User: What is the target, and where does the antibody sit on it?

Model: It is a bacterial protein containing a DNA/pantothenate metabolism flavoprotein C-terminal domain. The site takes in a loop running into a strand, neighboring loops and part of a helix. The structures and the rise or fall in binding are computed, with no measurement to confirm them.

User: The target sequence is: MAIKNKRILITAGPTWVPIDAVRVISNIATGETGVLLADKLTKLGAKVTLLLGPAESCCLNKNIRLIRFKFFEELKNKLGKELKSKKYDILIHSAAVSDFRPVVTYNGKINSQKKSFVLKLKATPKLIGLFKKRMHSLFVIAFKFKPQAKTESLIREAKILQNKYGCDLVVANTTFGNRYLAYIVGKSCLSGPLGKKEHLAQGLIKTIKNII

The starting Fv, with heavy (HC) and light (LC) variable domains, is: VH: EVQLQQSGPELVQPGASVKISCKTSGYPFANLTFHWVKQSHGKSLEWIGGIQVRKGKISYKQSFKDKATLTVDKSSSTAYMELNSLTSEDSAVYYCATLFVMYWGQGTLVTVSA VL: DILLTQSPAILSVSPGERVSFSCRASQSINNRLHWFQQRINGSPRLLIEYADQLSSGIPSRFSGSGSGTDFTLTINSVESEDIADYYCQQSYDNPYTFGSGTKLEIK

Co-folded model of the target and the binder:
């Protein structure tokens, strides 16, 4: 119904930031939720483009337009290019973007024989903030992960993110050991708890259909 | 930067087997998928198969399913391809590649002598 | 198996000229088409991934375009170091397949 022929841009998986010629900093993220959403939305007739980080991509739906990235700068540049050069209806920003990068990146390999090594880190820019002007006509869904978070704290932080960047929905998720919990936070609605990534994907798609 | 170092050239007799190694550095081995590619002299590239380290999933081109065996050794960060029952048609350069086919080894020449 | 047909087999151009390489797939492969350069005695080198994404470290004179069945690699100003064989490769379906290649010669 409302999903068919919608042009949907999805980011998924972690970014890397380099430390030296051979080492990177990365989040643990797998990109599983973003890949699951891309598959389900494609099966519903959406025109999906997936920007996928360093994660497993086997068994991807063959009708997904795929773009790969590894580093934060690659994701920034490729996301910017897509938003500038193509028309999208929905952005699902599920990539686990590194919040920090080294102040200094070393050209060579850092000597591993040192007893200790200290890295100074600085914040990376938020991608949804960088492209806010290009997102005026987009339905924007952001993701906020907080490990071992209580429901009230998780939802509060999602609303802060939503207000700061003007996101239409925020998926707020947490883990306790192997247990997964997610909430879908809108400006005037709340869905959840959702106990599995499959249930989150189904619930998010239902929420999108109800709003657009 | 990811580096792939393959084992050296092999001169073998028909009917023998050969095991080619592909040692990696510069990237977490568990996150890699290795692809193996054959290039006969003066000809194009031919995909043999691939192996995912984390899940152990292996896929082969049908024509190589009984010819090639792909394995990995996580402790040495090395991928292997074994070719069995060699004939003169197996004489080629064999490549390993990884990380979305971005990085390639230097190739291993296999020569099957009459 | 998905057949990739590259044409022409040989391109002969002068330095500074624009050149285009064609790759046609036997069925739609969306954007799962990649371009490689192989210099004499060298390993393949990824130039373009996913039809139009320039690989890291590749000069901006290289570009890619197309989707579905028809794909193009372009060098907007050929240089002498571009003498090589050029291959397209699809990752849409197993088995992955390569085109037969196009040889670039510099006059």
């Amino acid at each position: 119904m409302a999903i068919k022929n919608k042009r949907i841009l999805i980011t998924a998986g972690p970014t890397w930031v380099p430390i030296d010629a051979v080492r990177v900093i990365s989040n643990i993220a797998t990109g599983e939720t973003g890949v699951l959403l891309a598959d389900k939305l494609t099966k519903l007739g959406a025109k999906v483009t997936l920007l996928l980080g360093p994660a497993e991509s086997c068994c991807l739906n063959k009708n997904i337009r795929l773009i790969r990235f590894k580093f934060f700068e690659e994701l920034k540049n490729k996301l910017g290019k897509e938003l500038k050069s193509k028309k999208y209806d929905i952005l699902i920003h599920s990539a686990a973007v590194s919040d920090f990068r080294p102040v200094v990146t070393y050209n060579g390999k850092i000597n591993s024989q040192k007893k200790s090594f200290v890295l100074k880190l600085k914040a990376t820019p938020k991608l949804i903030g960088l492209f806010k002007k290009r997102m005026h006509s987009l339905f924007v869904i952001a993701f906020k992960f907080k490990p071992q978070a209580k429901t009230e704290s998780l939802i509060r932080e999602a609303k802060i993110l939503q207000n700061k960047y003007g996101c239409d929905l925020v998926v707020a998720n947490t883990t306790f050991g192997n247990r997964y919990l997610a909430y879908i936070v809108g400006k005037s609605c709340l869905s959840g708890p959702l106990g599995k990534k499959e249930h989150l994907a189904q619930g998010l798609i239902k929420t999108i259909k109800n709003i657009i | 930067e990811v580096q792939l170092q393959q084992s050296g050239p092999e001169l073998v007799q028909p009917g023998a087997s050969v095991k080619i190694s592909c040692k990696t550095s510069g990237y977490p081995f568990a996150n890699l998928t290795f692809h193996w590619v054959k290039q006969s002299h003066g000809k194009s590239l031919e995909w043999i198969g691939g192996i995912q380290v984390r899940k152990g999933k292996i896929s082969y081109k049908q024509s190589f399913k009984d010819k090639a065996t792909l394995t990995v050794d996580k402790s040495s960060s090395t991928a292997y391809m074994e070719l069995n029952s060699l004939t003169s048609e197996d004489s080629a350069v064999y490549y390993c590649a990884t990380l979305f086919v971005m990085y390639w080894g230097q190739g291993t020449l296999v020569t099957v002598s009459a | 198996d998905i057949l990739l047909t590259q044409s022409p087999a040989i391109l002969s151009v002068s330095p500074g000229e624009r050149v285009s390489f064609s790759c046609r797939a036997s069925q739609s492969i969306n954007n799962r088409l990649h371009w490689f350069q192989q210099r004499i005695n060298g390993s393949p080198r990824l130039l373009i991934e996913y039809a139009d994404q320039l690989s890291s470290g590749i000069p901006s004179r290289f570009s890619g375009s197309g989707s579905g069945t028809d794909f193009t690699l372009t060098i907007n100003s050929v240089e002498s170091e571009d003498i090589a064989d050029y291959y397209c490769q699809q990752s849409y379906d197993n088995p992955y397949t390569f085109g037969s290649g196009t040889k670039l010669e510099i006059k």

Numbering is sequential along each chain, and the template is the best design so far. The first trial combines HC Pro28Ile and LC Tyr50Asn. Pro28 has no steady contact, while Tyr50 in CDR-L2 lies against target Leu66, Ile67 and Arg68. What happens?

Model: The pair ranks worse and is dropped. No reliable binding geometry emerges, so contacts cannot explain why.

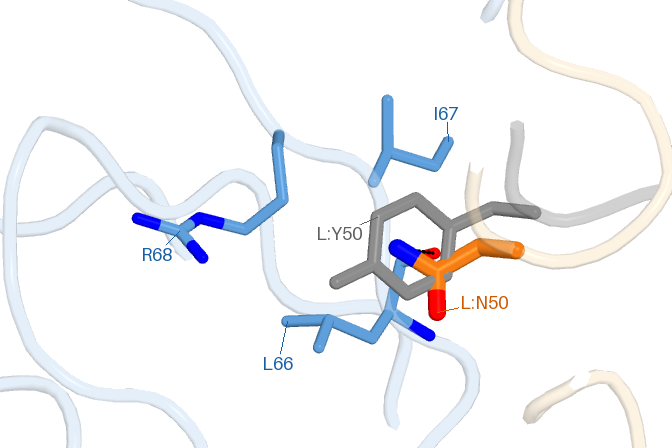
LC Tyr50Asn beside target Leu66, Ile67 and Arg68, with the old side chain gray, the new one orange and the target blue. Dashes in these pictures mark polar contacts in a single prediction; only those that persist from model to model count as bonds in the text.

User: Next are LC Glu49Tyr and Asp52Thr. Framework Glu49 forms a salt bridge with target Lys78, and Asp52 in CDR-L2 forms one with Arg65.

Model: These are predicted to be very damaging, and the template stays. The complex cannot be modelled with confidence, but removing negative charge opposite basic residues is a plausible cause.

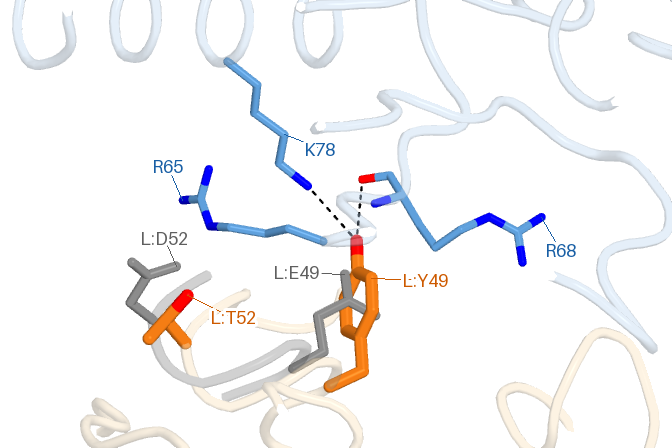
LC Glu49Tyr and Asp52Thr with target Arg65, Arg68 and Lys78.

User: What about HC Asn31Leu with Leu99Tyr? Asn31 in CDR-H1 has no regular partner, and Leu99 in CDR-H3 grazes target Trp16 and Lys70.

Model: This design ranks better and becomes the template. Leu31 rests against target Trp16, Tyr99 makes no lasting contact, and LC Tyr50 loses touch with target Ile67. A hydrophobic side chain may suit the indole ring, though neither substitution is tested alone.

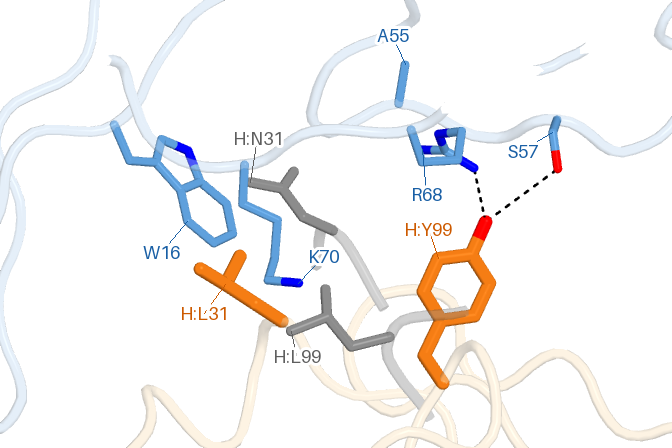
HC Asn31Leu and Leu99Tyr with target Trp16, Ala55, Ser57, Arg68 and Lys70.

User: Suppose HC Tyr99Leu accompanies LC Tyr50Asn. Tyr99 stands clear of the target, and Tyr50 touches its Leu66 and Arg68.

Model: The result ranks worse and is set aside. Leu99 also stands clear, while Asn50 touches target Leu66 and hydrogen-bonds to its backbone. The antibody shifts, bringing HC Tyr27 to target Pro54 and HC Gln52 to Cys58, but parting HC Phe100 from Arg68 and LC Glu49 from Lys78. The losses may outweigh the gains.

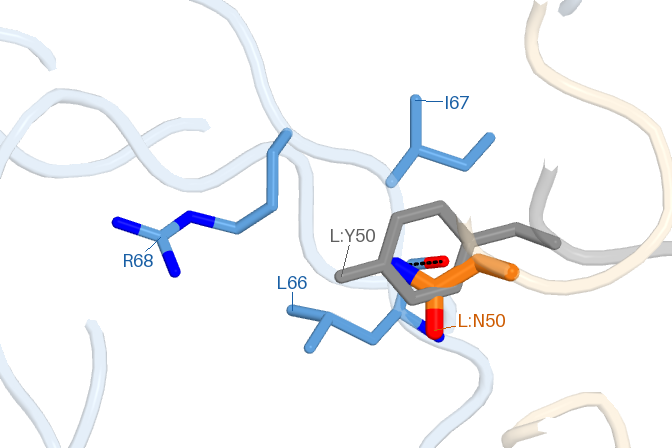
LC Tyr50Asn with target Leu66, Ile67 and Arg68.

User: How do HC Gln52Tyr and LC Asn31Gln fare? Gln52 in CDR-H2 brushes target Glu56. Asn31 in CDR-L1 leans on target Arg65 and hydrogen-bonds to the Leu66 backbone.

Model: They rank far worse, leaving the template unchanged. Tyr52 meets target Glu56 and Cys58, and Gln31 bonds to the Ile64 backbone instead. The antibody moves, gaining HC contacts at target Pro54 and Glu56 but losing the salt bridges to Lys78 and Arg65 and the bond from LC Asn30 to Asn63. Either larger side chain could be pushing the LC out of register.

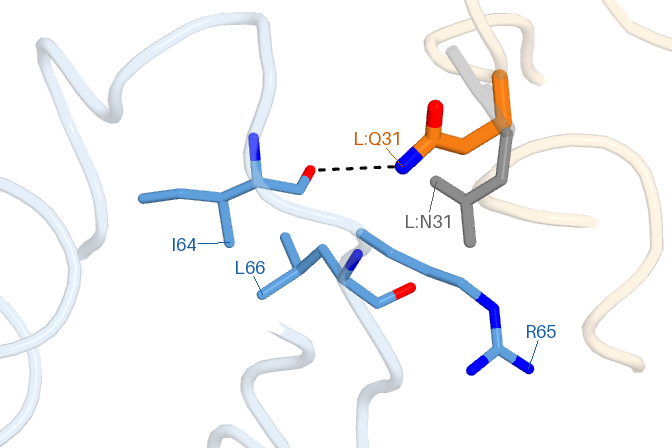
LC Asn31Gln with target Ile64, Arg65 and Leu66.

User: Now take HC Tyr103Lys, LC Tyr50Asn and LC Tyr92Ile. Tyr103 has no steady contact, Tyr50 touches target Leu66 and Arg68, and Tyr92 in CDR-L3 lies along Lys62.

Model: The combination is predicted to be advantageous and is the new template. Lys103 stays off the target, Asn50 only skims Leu66 and Arg68, and Ile92 keeps the Lys62 contact. HC Phe100 gains target Gly53, while LC Glu49 loses its salt bridge. These contacts do not clearly explain the gain. Asn50 also appears in poorer designs, so its effect may depend on its companions.

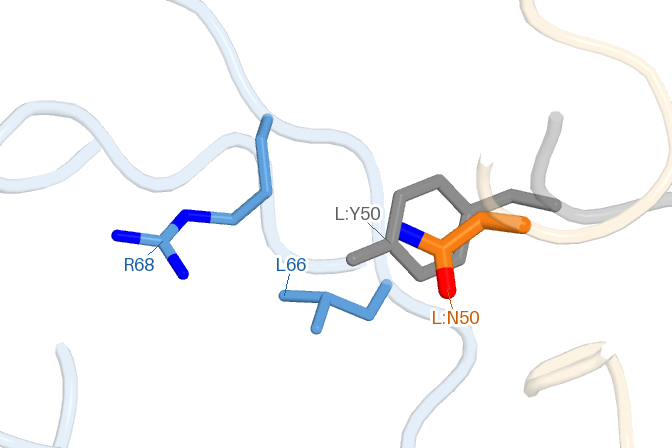
LC Tyr50Asn with target Leu66 and Arg68.

User: And HC Leu31Tyr with Val101Gln? In this template Leu31 has no steady contact, and Val101 in CDR-H3 just reaches target Lys70.

Model: That pair is predicted to be damaging and is not kept. Tyr31 grazes target Glu56 and Gln101 settles against Lys70, but HC Glu1 loses its backbone hydrogen bond to Ala21. The added bulk may slightly displace the HC.

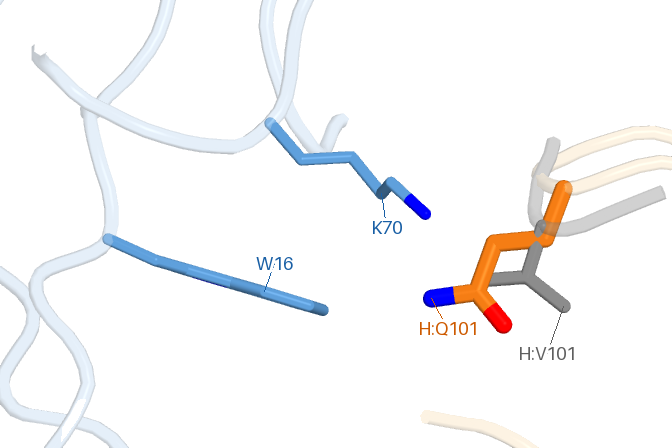
HC Val101Gln with target Trp16 and Lys70.

User: What comes of HC Leu32Phe and Tyr99Leu? Neither old residue, in CDR-H1 or CDR-H3, steadily touches the target.

Model: The design ranks better, and both substitutions enter the template. The new residues make no steady contact either, but HC Tyr27 gains target Val24 and Phe71. The effect is probably indirect, perhaps a reshaping of CDR-H1 that seats this ring among hydrophobic partners.

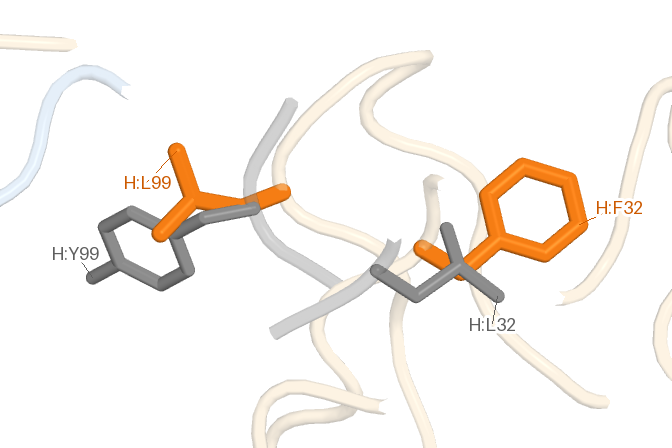
HC Leu32Phe and Tyr99Leu, with no target residue near enough to draw.

User: Consider LC Asn30Ser and Arg32Gly in CDR-L1. Asn30 hydrogen-bonds to the target backbone at Lys62 and Asn63. Arg32 does so at Lys62 and Ile64, and also lies against Leu66.

Model: The predicted damage is large, so the template holds. Ser30 only brushes target Lys62 through Arg65, Gly32 has no steady contact, and LC Asn50 loses a bond it makes to the Leu66 backbone in the template. Serine is probably too short to bond here, and glycine has no side chain to offer.

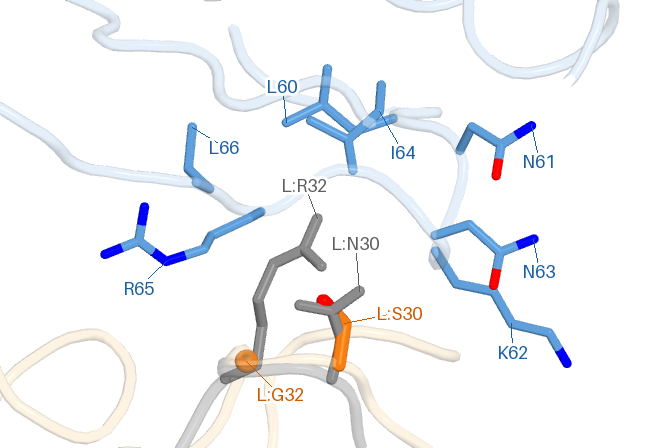
LC Asn30Ser and Arg32Gly with target Leu60 through Leu66.

User: What of HC Tyr27Ile with LC Arg32Gln? Tyr27 contacts target Trp16, Val24 and Phe71, and Arg32 has its backbone bonds and Leu66 contact.

Model: This ranks far worse and is discarded. Ile27 merely grazes target Val22, and Gln32 keeps Leu66 without the hydrogen bonds. HC Phe32 gains target Trp16 and LC Asn30 bonds to the Ile64 backbone, but these apparently cannot replace the aromatic ring and the arginine's long reach.

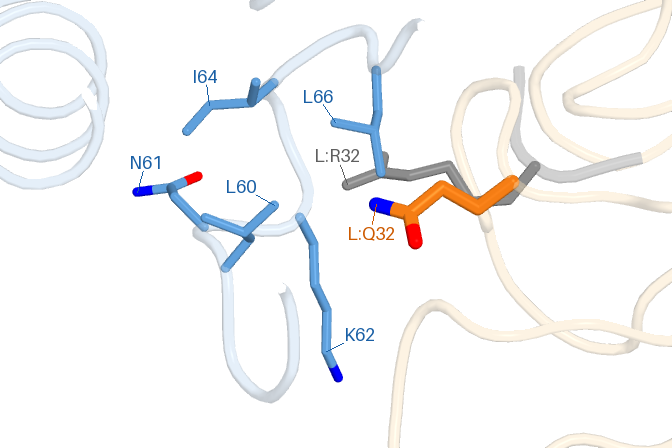
LC Arg32Gln with target Leu60, Asn61, Lys62, Ile64 and Leu66.

User: Another trial joins HC Tyr27Ala, LC Asn30Glu and LC Asp93His. Tyr27 sits in that hydrophobic patch, Asn30 bonds to the loop backbone, and Asp93 in CDR-L3 forms a salt bridge with target Lys62.

Model: Together they are predicted to be highly damaging, and none is kept. Ala27 retains only target Trp16, Glu30 touches Asn63 and Arg65 without the backbone bonds, and His93 meets Lys62 without a salt bridge. Any of these losses could matter. A glutamate side chain, unlike asparagine's, normally cannot donate a hydrogen bond to a carbonyl.

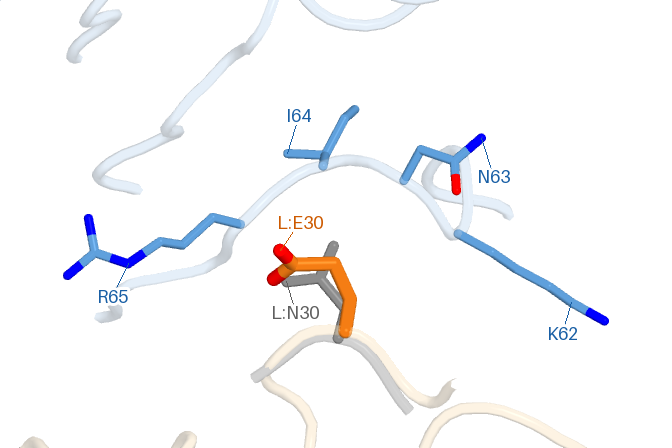
LC Asn30Glu with target Lys62, Asn63, Ile64 and Arg65.

User: How about LC Glu49Tyr and Asp52Trp? Glu49 now only skims target Arg68, while Asp52 still pairs with Arg65.

Model: They rank far worse than the template, which stays. No trustworthy complex is predicted. With Glu49 already unpaired, losing the Asp52 charge is a suspect, but the bulky rings may also fit poorly.

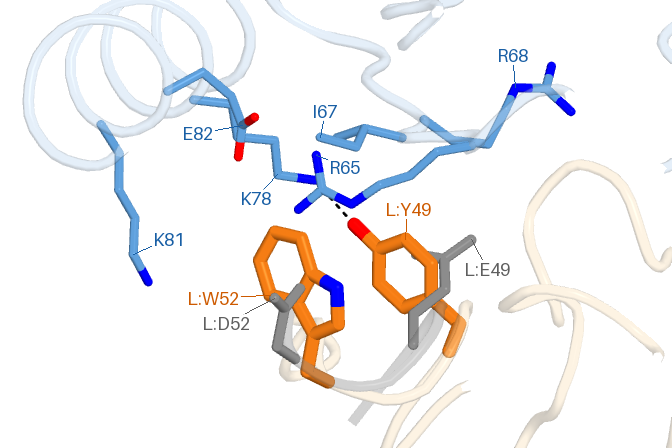
LC Glu49Tyr and Asp52Trp with target Arg65, Ile67, Arg68, Lys78, Lys81 and Glu82.

User: And LC Arg32Tyr with Asn50Arg? Arg32 bonds to the backbone of target Lys62 and Ile64 and touches Leu66, whose backbone bonds to Asn50.

Model: The prediction is severe damage, and the pair is dropped. The geometry is too uncertain to assign contacts. Tyrosine may be unable to reproduce arginine's bonds, and Arg50 would bring positive charge near target Arg68.

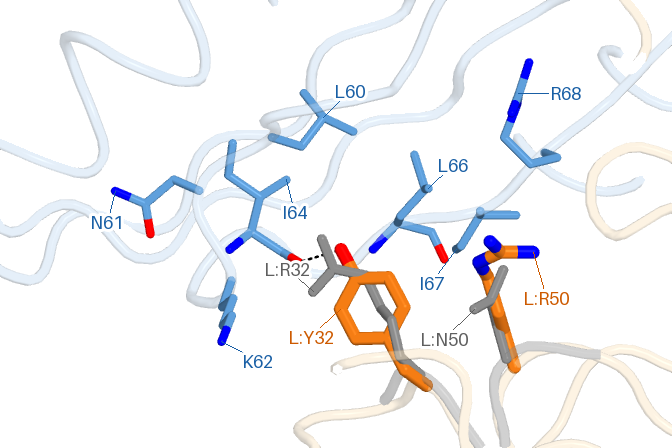
LC Arg32Tyr and Asn50Arg with target Leu60, Asn61, Lys62, Ile64, Leu66, Ile67 and Arg68.

User: What do LC Asn30Gln and Asp93Phe do? Asn30 bonds to the backbone of target Lys62 and Asn63, and Asp93 pairs with the Lys62 side chain.

Model: The variant ranks worse and is not adopted. Gln30 lies against target Asn63, Ile64 and Arg65, and Phe93 against Lys62, but the hydrogen bonds and salt bridge are gone. Simple contact seems a poor replacement for them.

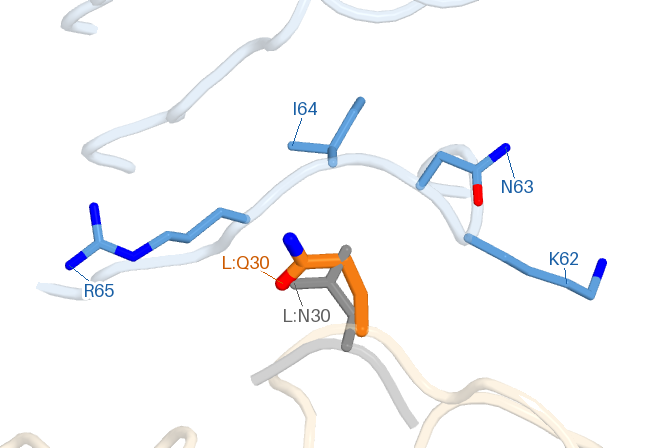
LC Asn30Gln with target Lys62, Asn63, Ile64 and Arg65.

User: Which design is best overall, and what does this target want?

Model: The best carries HC Asn31Leu, Leu32Phe and Tyr103Lys with LC Tyr50Asn and Tyr92Ile. It ranks far better than the start, with a confidently predicted interface: VH: EVQLQQSGPELVQPGASVKISCKTSGYPFALFTFHWVKQSHGKSLEWIGGIQVRKGKISYKQSFKDKATLTVDKSSSTAYMELNSLTSEDSAVYYCATLFVMKWGQGTLVTVSA VL: DILLTQSPAILSVSPGERVSFSCRASQSINNRLHWFQQRINGSPRLLIENADQLSSGIPSRFSGSGSGTDFTLTINSVESEDIADYYCQQSIDNPYTFGSGTKLEIK

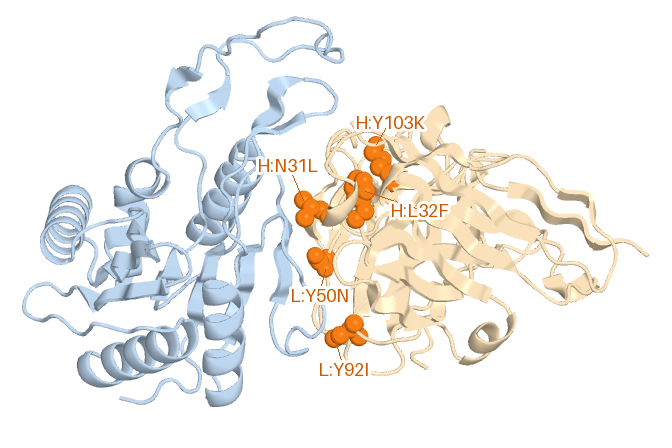
The whole final complex, with the target pale blue, the antibody pale orange and side chains that differ from the start as orange spheres.

The predictions favor a hydrophobic HC surface and a polar LC surface, though every trial changes several residues, so individual roles are inferred. On the HC, aromatic Tyr27 covers target Trp16, Val24 and Phe71, with Pro28 and Leu31 also against Trp16. Phe100 spans target Trp16, Gly53, Pro54, Arg68 and Lys70, and Phe32 may help indirectly.

On the LC, they favor side chains of the right length to hydrogen-bond to the target backbone from Lys62 to Leu66: Asn30, Asn31, Arg32 and, in this setting, Asn50. Acidic Asp52 and Asp93 complement target Arg65 and Lys62, while the Lys78 salt bridge appears dispensable. The predictions argue against shrinking HC Tyr27, resizing or replacing the CDR-L1 hydrogen-bonding residues, and removing the charge of LC Asp52 or Asp93.